Designing a minibinder against a DUF465 domain-containing protein from Alphaproteobacteria

Target sequence: MIDRSEWVGGRESVLTAEEIERRLELLRVEHRDLDCAIVALSQLAQPDQLQLARLKKRKLRLRDEITMLENSLIPDIIA

Starting binder sequence: QQQEEEEDDDDQELLQILLAAIISRAKGGQASSIVQFLIQSDDDAEVRQRLAQLGFSDDEIEAIIPLARIFRRRRRRRRRRQQQ

Here is the predicted structure of the unmutated complex.
């Protein structure tokens, strides 16, 4: 018998599938907007490379969180 | 507490990126007022119209709009958490 989560504290200790889906929707929208911003900034006449790098790093962090939440929707007890 | 500090740092970074995109067109004092308008507006059409009136090109507006959306959405999430 496998427990999906034993961590307690804050809101993340017990997230329903519905709450995870809602958070994923928000993160996917932010990730898309961030990608659009990166593309558009890179096309300006004098793109600020430092700021582009910061946005790209943030985009990677968002991608990682999205993947983690997507994985948490897959039941571990079913092979 | 630490979650809010990290969000403040991210918000400051976004503000600097917005400012950098705007400064290519606007003077420093004007840039600050433009950023305040972008942060407070809920309407992309209003933002596009105002930036066009200020002389921003379509390419510049395309860069600014998604950054403004990210910032507004983060403000809305912060307000909801504080009201819960």

All structures and binding effects described here are predicted by computation, and none has been measured.

Step 1. What happens when the binder changes from I to Q at position 17?

Prediction: The swap is deleterious. I17, in the binder's first helix, rests against target Q51 and L55, whereas the Q17 variant cannot be placed on the target with confidence. A polar amide probably substitutes poorly for a hydrophobic side chain beside L55. The starting design remains the current lead.

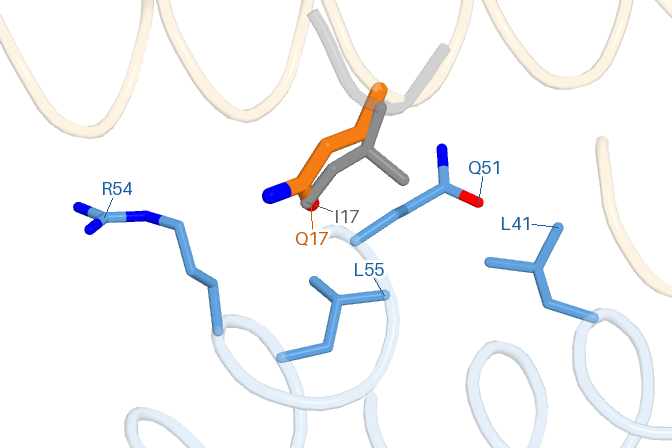
I to Q at position 17 near target Q51 and L55, with the old side chain gray, the new one orange and target residues blue. The close-ups each come from a single predicted structure, whose polar contacts are dashed; a bond that most other predictions lack is treated as absent in the text.

Step 2. How does the binder fare with L to D at position 14, R to N at 69 and R to Y at 77?

Prediction: Together they are neutral, and none is kept. Position 14 gives up its packing on target R58, position 69 loses its salt bridge to target D33, and position 77 trades a bridge to target E30 for packing on L26. The binder shifts, and new contacts, including a bridge from its D11 to target R58, may offset the losses.

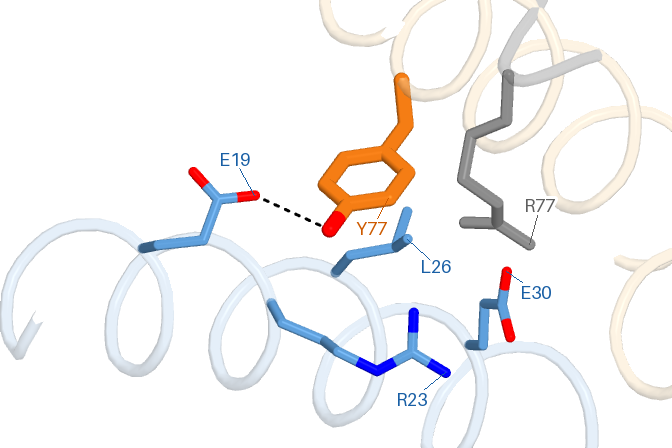
R to Y at position 77, with target R23, L26 and E30.

Step 3. What follows from D to E at position 10, E to I at 62 and R to Q at 73?

Prediction: There is little net change, so the lead stands. Binder D10 contacts target R58 and R61, but E10 finds no stable partner, and Q73 lacks the arginine's salt bridge to target D33. Binder I62 settles against target A40, which the glutamate only grazed, perhaps compensating.

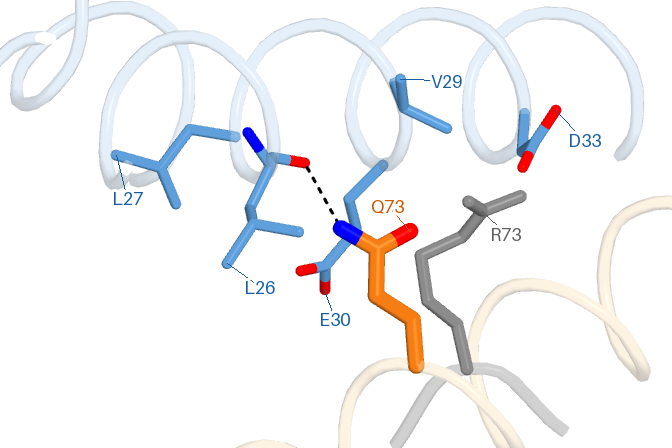
R to Q at position 73, with target L26, V29 and D33.

Step 4. What is the effect of D to A at position 9, D to L at 11 and D to N at 59?

Prediction: The effect is strongly positive, and this variant becomes the current lead. Binder positions 9 and 11 make no lasting target contact before or after, and 59 goes from brushing target L44 to brushing A40, Q43 and L44. Binder D10 gains a salt bridge to target R58, while I17 leaves target Q51.

These contacts hardly explain so large a gain. Removing aspartates, which are poor helix formers, may steady the binder and ease repulsion within its acidic stretches, but no single swap can be credited.

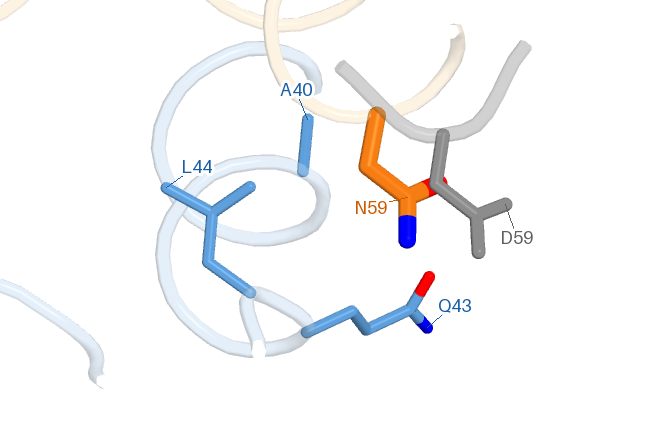
D to N at position 59, with target A40, Q43 and L44.

Step 5. What do A to S at position 20, F to Y at 37 and P to S at 66 do together?

Prediction: The set is strongly deleterious and is dropped. Binder P66, in the fourth helix, lies against target D33, C36 and A37, while serine keeps only A37. Binder S20 loosens the contact that alanine made with target Q51, and position 37 stays off the interface. Thinner packing is a plausible cause, though the swaps cannot be separated.

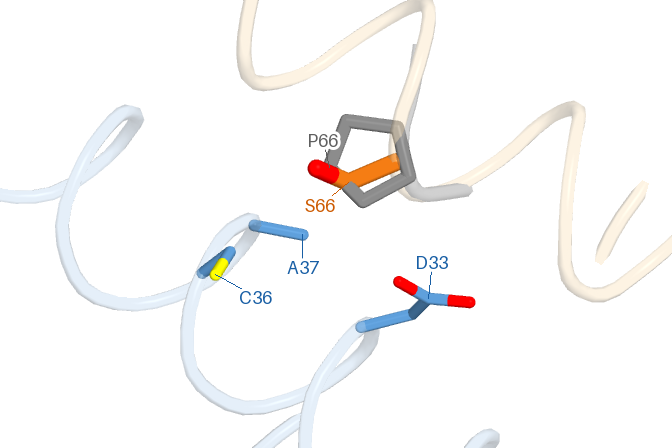
P to S at position 66, with target D33, C36 and A37.

Step 6. How does D to E at position 10 fare alone?

Prediction: Its effect is negative, leaving the lead unchanged. Binder D10 pairs with target R58, but E10 holds no steady contact, and binder I17 comes away from target R54. The charge is the same, so side-chain length or flexibility may matter here.

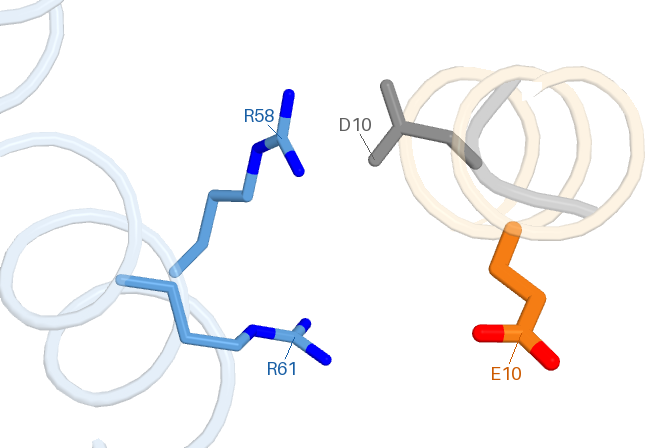
D to E at position 10, with target R58 and R61.

Step 7. What comes of R to K at position 69, I to M at 70 and R to Q at 80?

Prediction: The combination is highly deleterious and is not kept. Binder K69 fails to reproduce the arginine's salt bridge to target D33. M70 retains target D33 and L34 but loses the isoleucine's contact with E30, and position 80 has no stable partner either way. Arginine's broad charged group and isoleucine's compact branch may fit this patch better, though neither is tested alone.

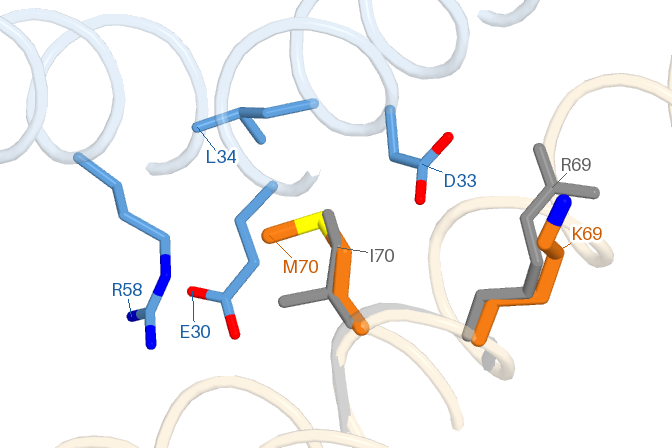
I to M at position 70 and R to K at 69, with target E30, D33 and L34.

Step 8. What happens with R to E at position 77?

Prediction: The swap is beneficial, and it joins the current lead. In the previous lead, binder R77 only skims target L26 and L27. E77 forms a salt bridge with target R22 and packs against L26. An acid seems to suit this arginine-rich end of the target helix, even though binder R74 and R80 now sit near the like charges of target R23 and R22.

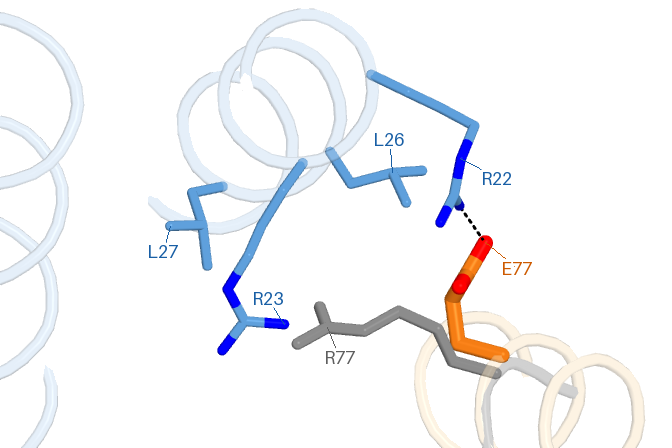
R to E at position 77, with target R22, R23 and L26.

Step 9. How do E to A at position 4, L to I at 14 and A to R at 21 work out?

Prediction: Their joint effect is negative, and the lead holds. Binder position 4 stays clear of the target, I14 has only a glancing contact with target R58 where leucine packed, and R21 reaches target L44. Despite some new contacts, binder I17 and A20 leave target R54 and Q51, suggesting a less well seated first helix.

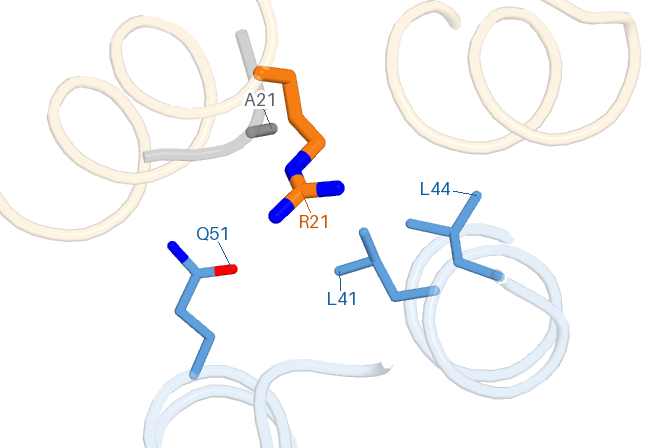
A to R at position 21, with target L41, L44 and Q51.

Step 10. What does A to R at position 21 do by itself?

Prediction: It is deleterious and is set aside. Binder A21 has no steady target contact, and arginine merely grazes target D48. Meanwhile binder E13 and L14 lose target R58, and I17 loses R54. As in step 9, the long side chain appears to unsettle its helix for little return.

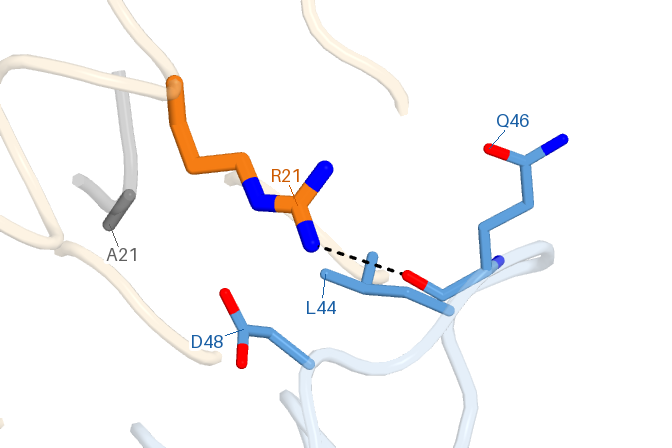
A to R at position 21, with target L44, Q46 and D48.

Step 11. What results from D to E at position 10, P to S at 66 and R to A at 80?

Prediction: The effect is strongly negative, so none carries forward. Binder E10 keeps the salt bridge to target R58, but S66 again touches only target A37. A80 gives up the arginine's packing on target R22, and the bridge from binder E77 to R22 also disappears. Any of these swaps could contribute.

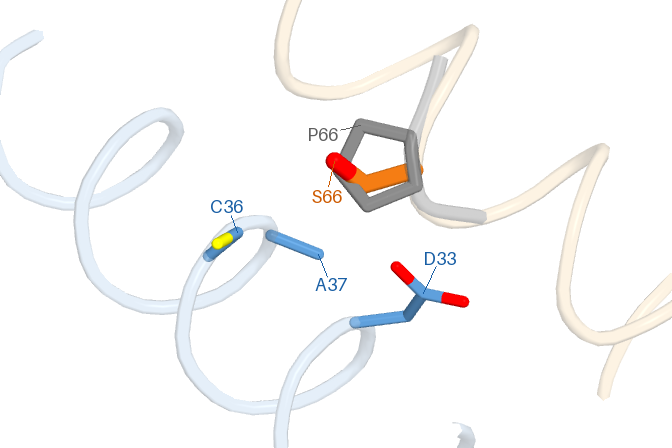
P to S at position 66, with target D33, C36 and A37.

Step 12. What does D to E at position 10 do alone, now that the lead carries E77?

Prediction: Again the swap is deleterious, and D10 stays. This time glutamate preserves the salt bridge to target R58, while binder A20 loses target Q51. A broken bridge therefore cannot explain both this step and step 6; the longer side chain may instead nudge the first helix out of place.

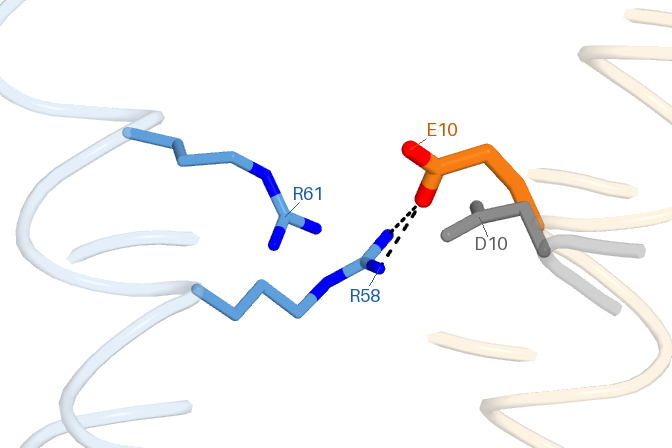
D to E at position 10, with target R58 and R61.

Step 13. How does the binder respond to L to A at position 14, A to G at 20 and R to K at 69?

Prediction: These swaps are strongly deleterious and are discarded. In the lead, the three positions contact target R58, Q51 and D33 respectively, but the variant has no reliable placement. Smaller side chains offer less packing surface and glycine tends to weaken helices, so several causes are possible.

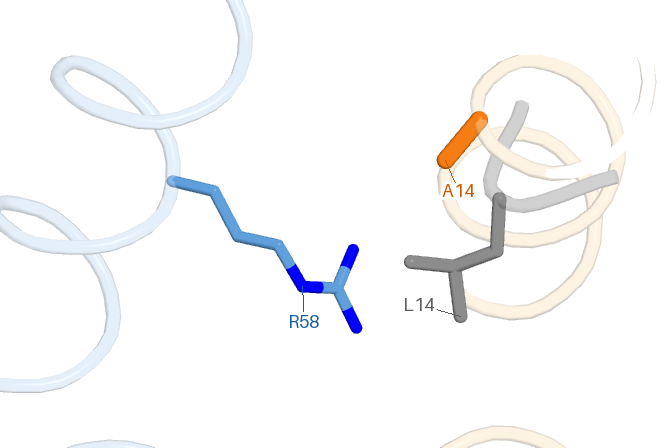
L to A at position 14 beside target R58, with the variant overlaid on the lead's pose.

Step 14. What is the effect of P to A at position 66?

Prediction: It is strongly negative, and proline stays. Binder A66 touches the same target residues, D33, C36 and A37, so local contacts do not explain the drop. Farther along, binder E77 loses its bridge to target R22. Proline's rigid ring may help set the path of the fourth helix.

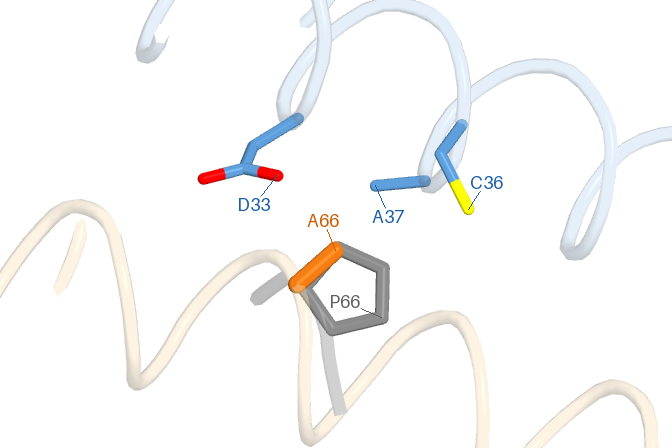
P to A at position 66, with target D33, C36 and A37.

Step 15. How does R to Q at position 73 fare alone?

Prediction: The swap is deleterious, so the lead keeps arginine. Binder R73 lies across target L26 and V29 and forms a salt bridge with D33. Glutamine still packs on L26 and hydrogen-bonds to its backbone, which apparently does not replace the charge pair and longer reach. In step 3, other swaps may have masked this cost.

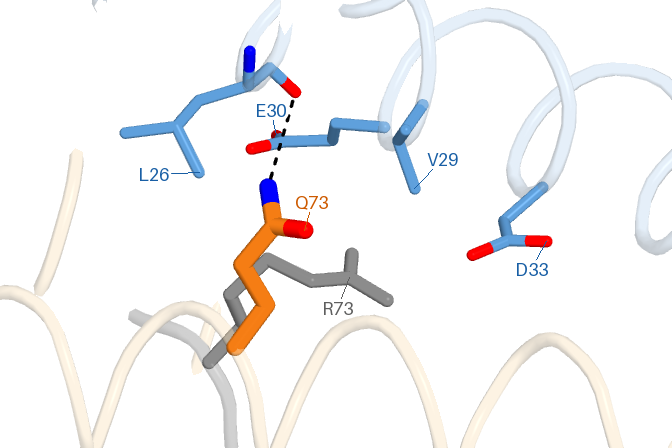
R to Q at position 73, with target L26, V29 and D33.

Step 16. What does E to A at position 4 do by itself?

Prediction: It is neutral and is not adopted. Neither side chain at this binder position makes a lasting target contact, so this swap is an unlikely source of the loss in step 9.

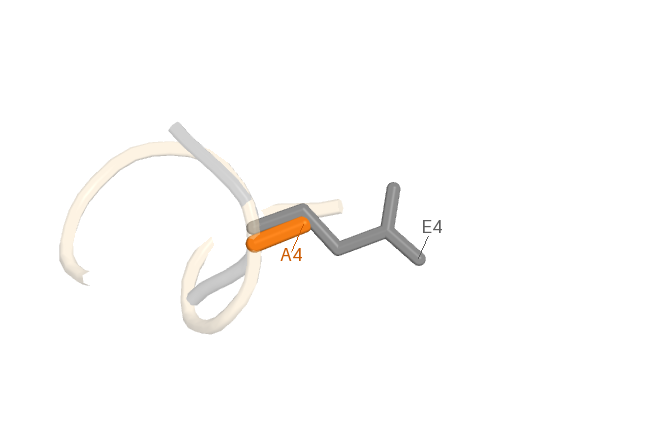
E to A at position 4, with no target residue near enough to draw.

Step 17. What happens with I to Y at position 70?

Prediction: The effect is strongly negative, and isoleucine stays. Binder I70 fits against target E30, D33 and L34. Tyrosine leaves D33 and extends to target R58 and L62, while binder R73 loses target L26 and E77 loses its bridge to R22. The ring probably displaces the helix, at a cost its extra contacts do not repay.

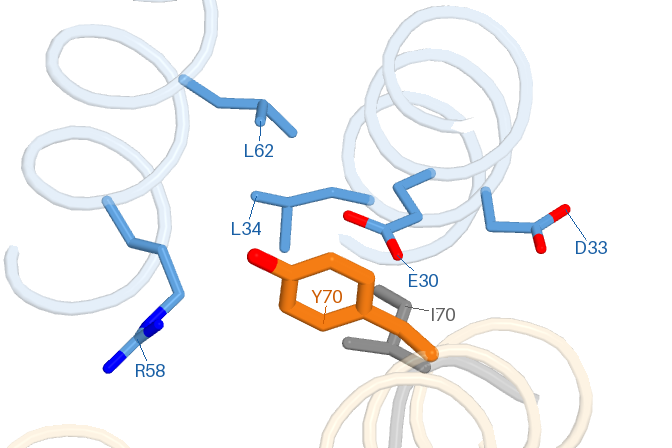
I to Y at position 70, with target E30, L34, R58 and L62.

Step 18. What follows from E to I at position 62, P to A at 66 and R to F at 78?

Prediction: The set is neutral, and the lead is unchanged. Binder I62 packs on target A40 as in step 3, A66 keeps target D33 and A37 but not C36, and position 78 remains out of contact. Since A66 alone is costly, something here seems to compensate, possibly the hydrophobic contact from I62.

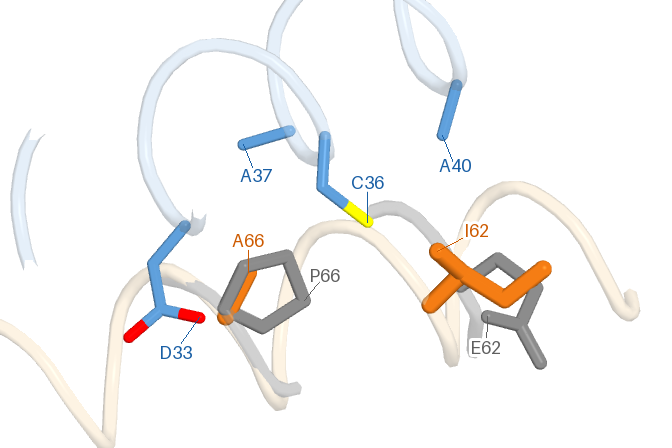
P to A at position 66 and E to I at 62, with target D33, A37 and A40.

Step 19. What do Q to S at position 1, Q to E at 16 and P to S at 66 do together?

Prediction: They make little difference overall and are not kept. Binder position 1 stays away from the target, and S66 once more retains only target A37. Binder E16 turns a hydrogen bond to target R54 into a salt bridge, which may balance the lost packing. Evidently S66 does not always bring a large predicted loss.

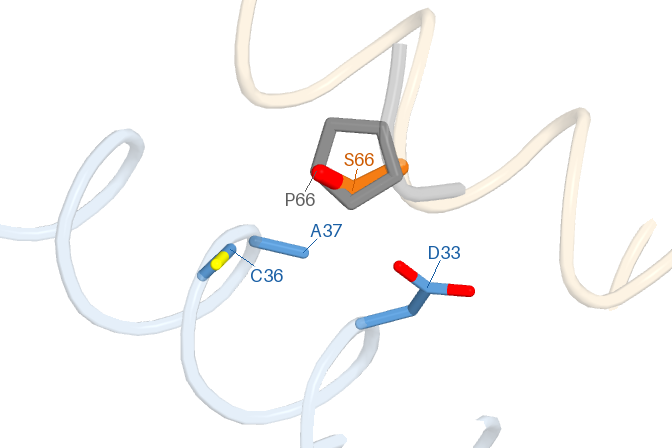
P to S at position 66, with target D33, C36 and A37.

The best design overall is the lead from step 8, predicted to bind far better than the start and modelled with a confident interface. It carries D to A at position 9, D to L at 11, D to N at 59 and R to E at 77.

Final binder sequence: QQQEEEEDADLQELLQILLAAIISRAKGGQASSIVQFLIQSDDDAEVRQRLAQLGFSDNEIEAIIPLARIFRRRRRERRRRQQQ

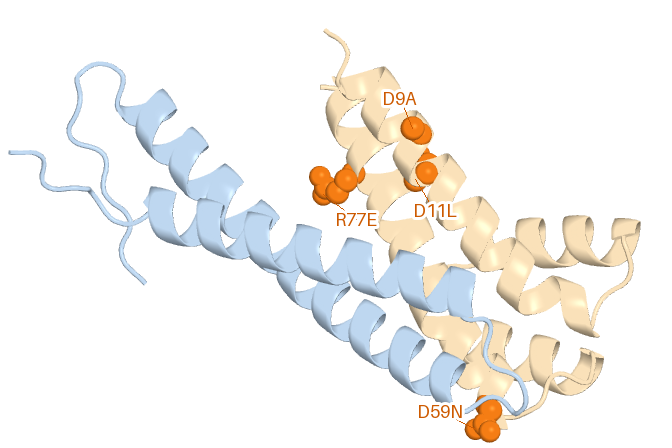
The final complex, with the target pale blue, the binder pale orange and the side chains that differ from the start as orange spheres.

The predictions favor a binder that meets this target with two helices, using compact nonpolar side chains flanked by matched charges. In the binder's first helix, they favor L14 against target R58, I17 against R54 and L55, and a small A20 against Q51. Acidic D10 and E13 face the basic patch of target R54, R58 and R61, with aspartate preferred to glutamate at 10.

In the fourth helix, binder A63, P66, L67 and I70 cover the target surface from E30 to L41. Proline is the best-supported choice at 66, although some combinations tolerate its loss. The predictions favor arginine at 73 facing target D33, more tentatively at 69 as well, and glutamate at 77 facing target R22. Binder R74 supplies a further bridge to target E30. Replacing the aspartates at 9, 11 and 59 is favored as a group.

The swaps to avoid, on these predictions, are a polar amide at 17, a long arginine at 21, a bulky aromatic at 70, and trimming several interface side chains at once.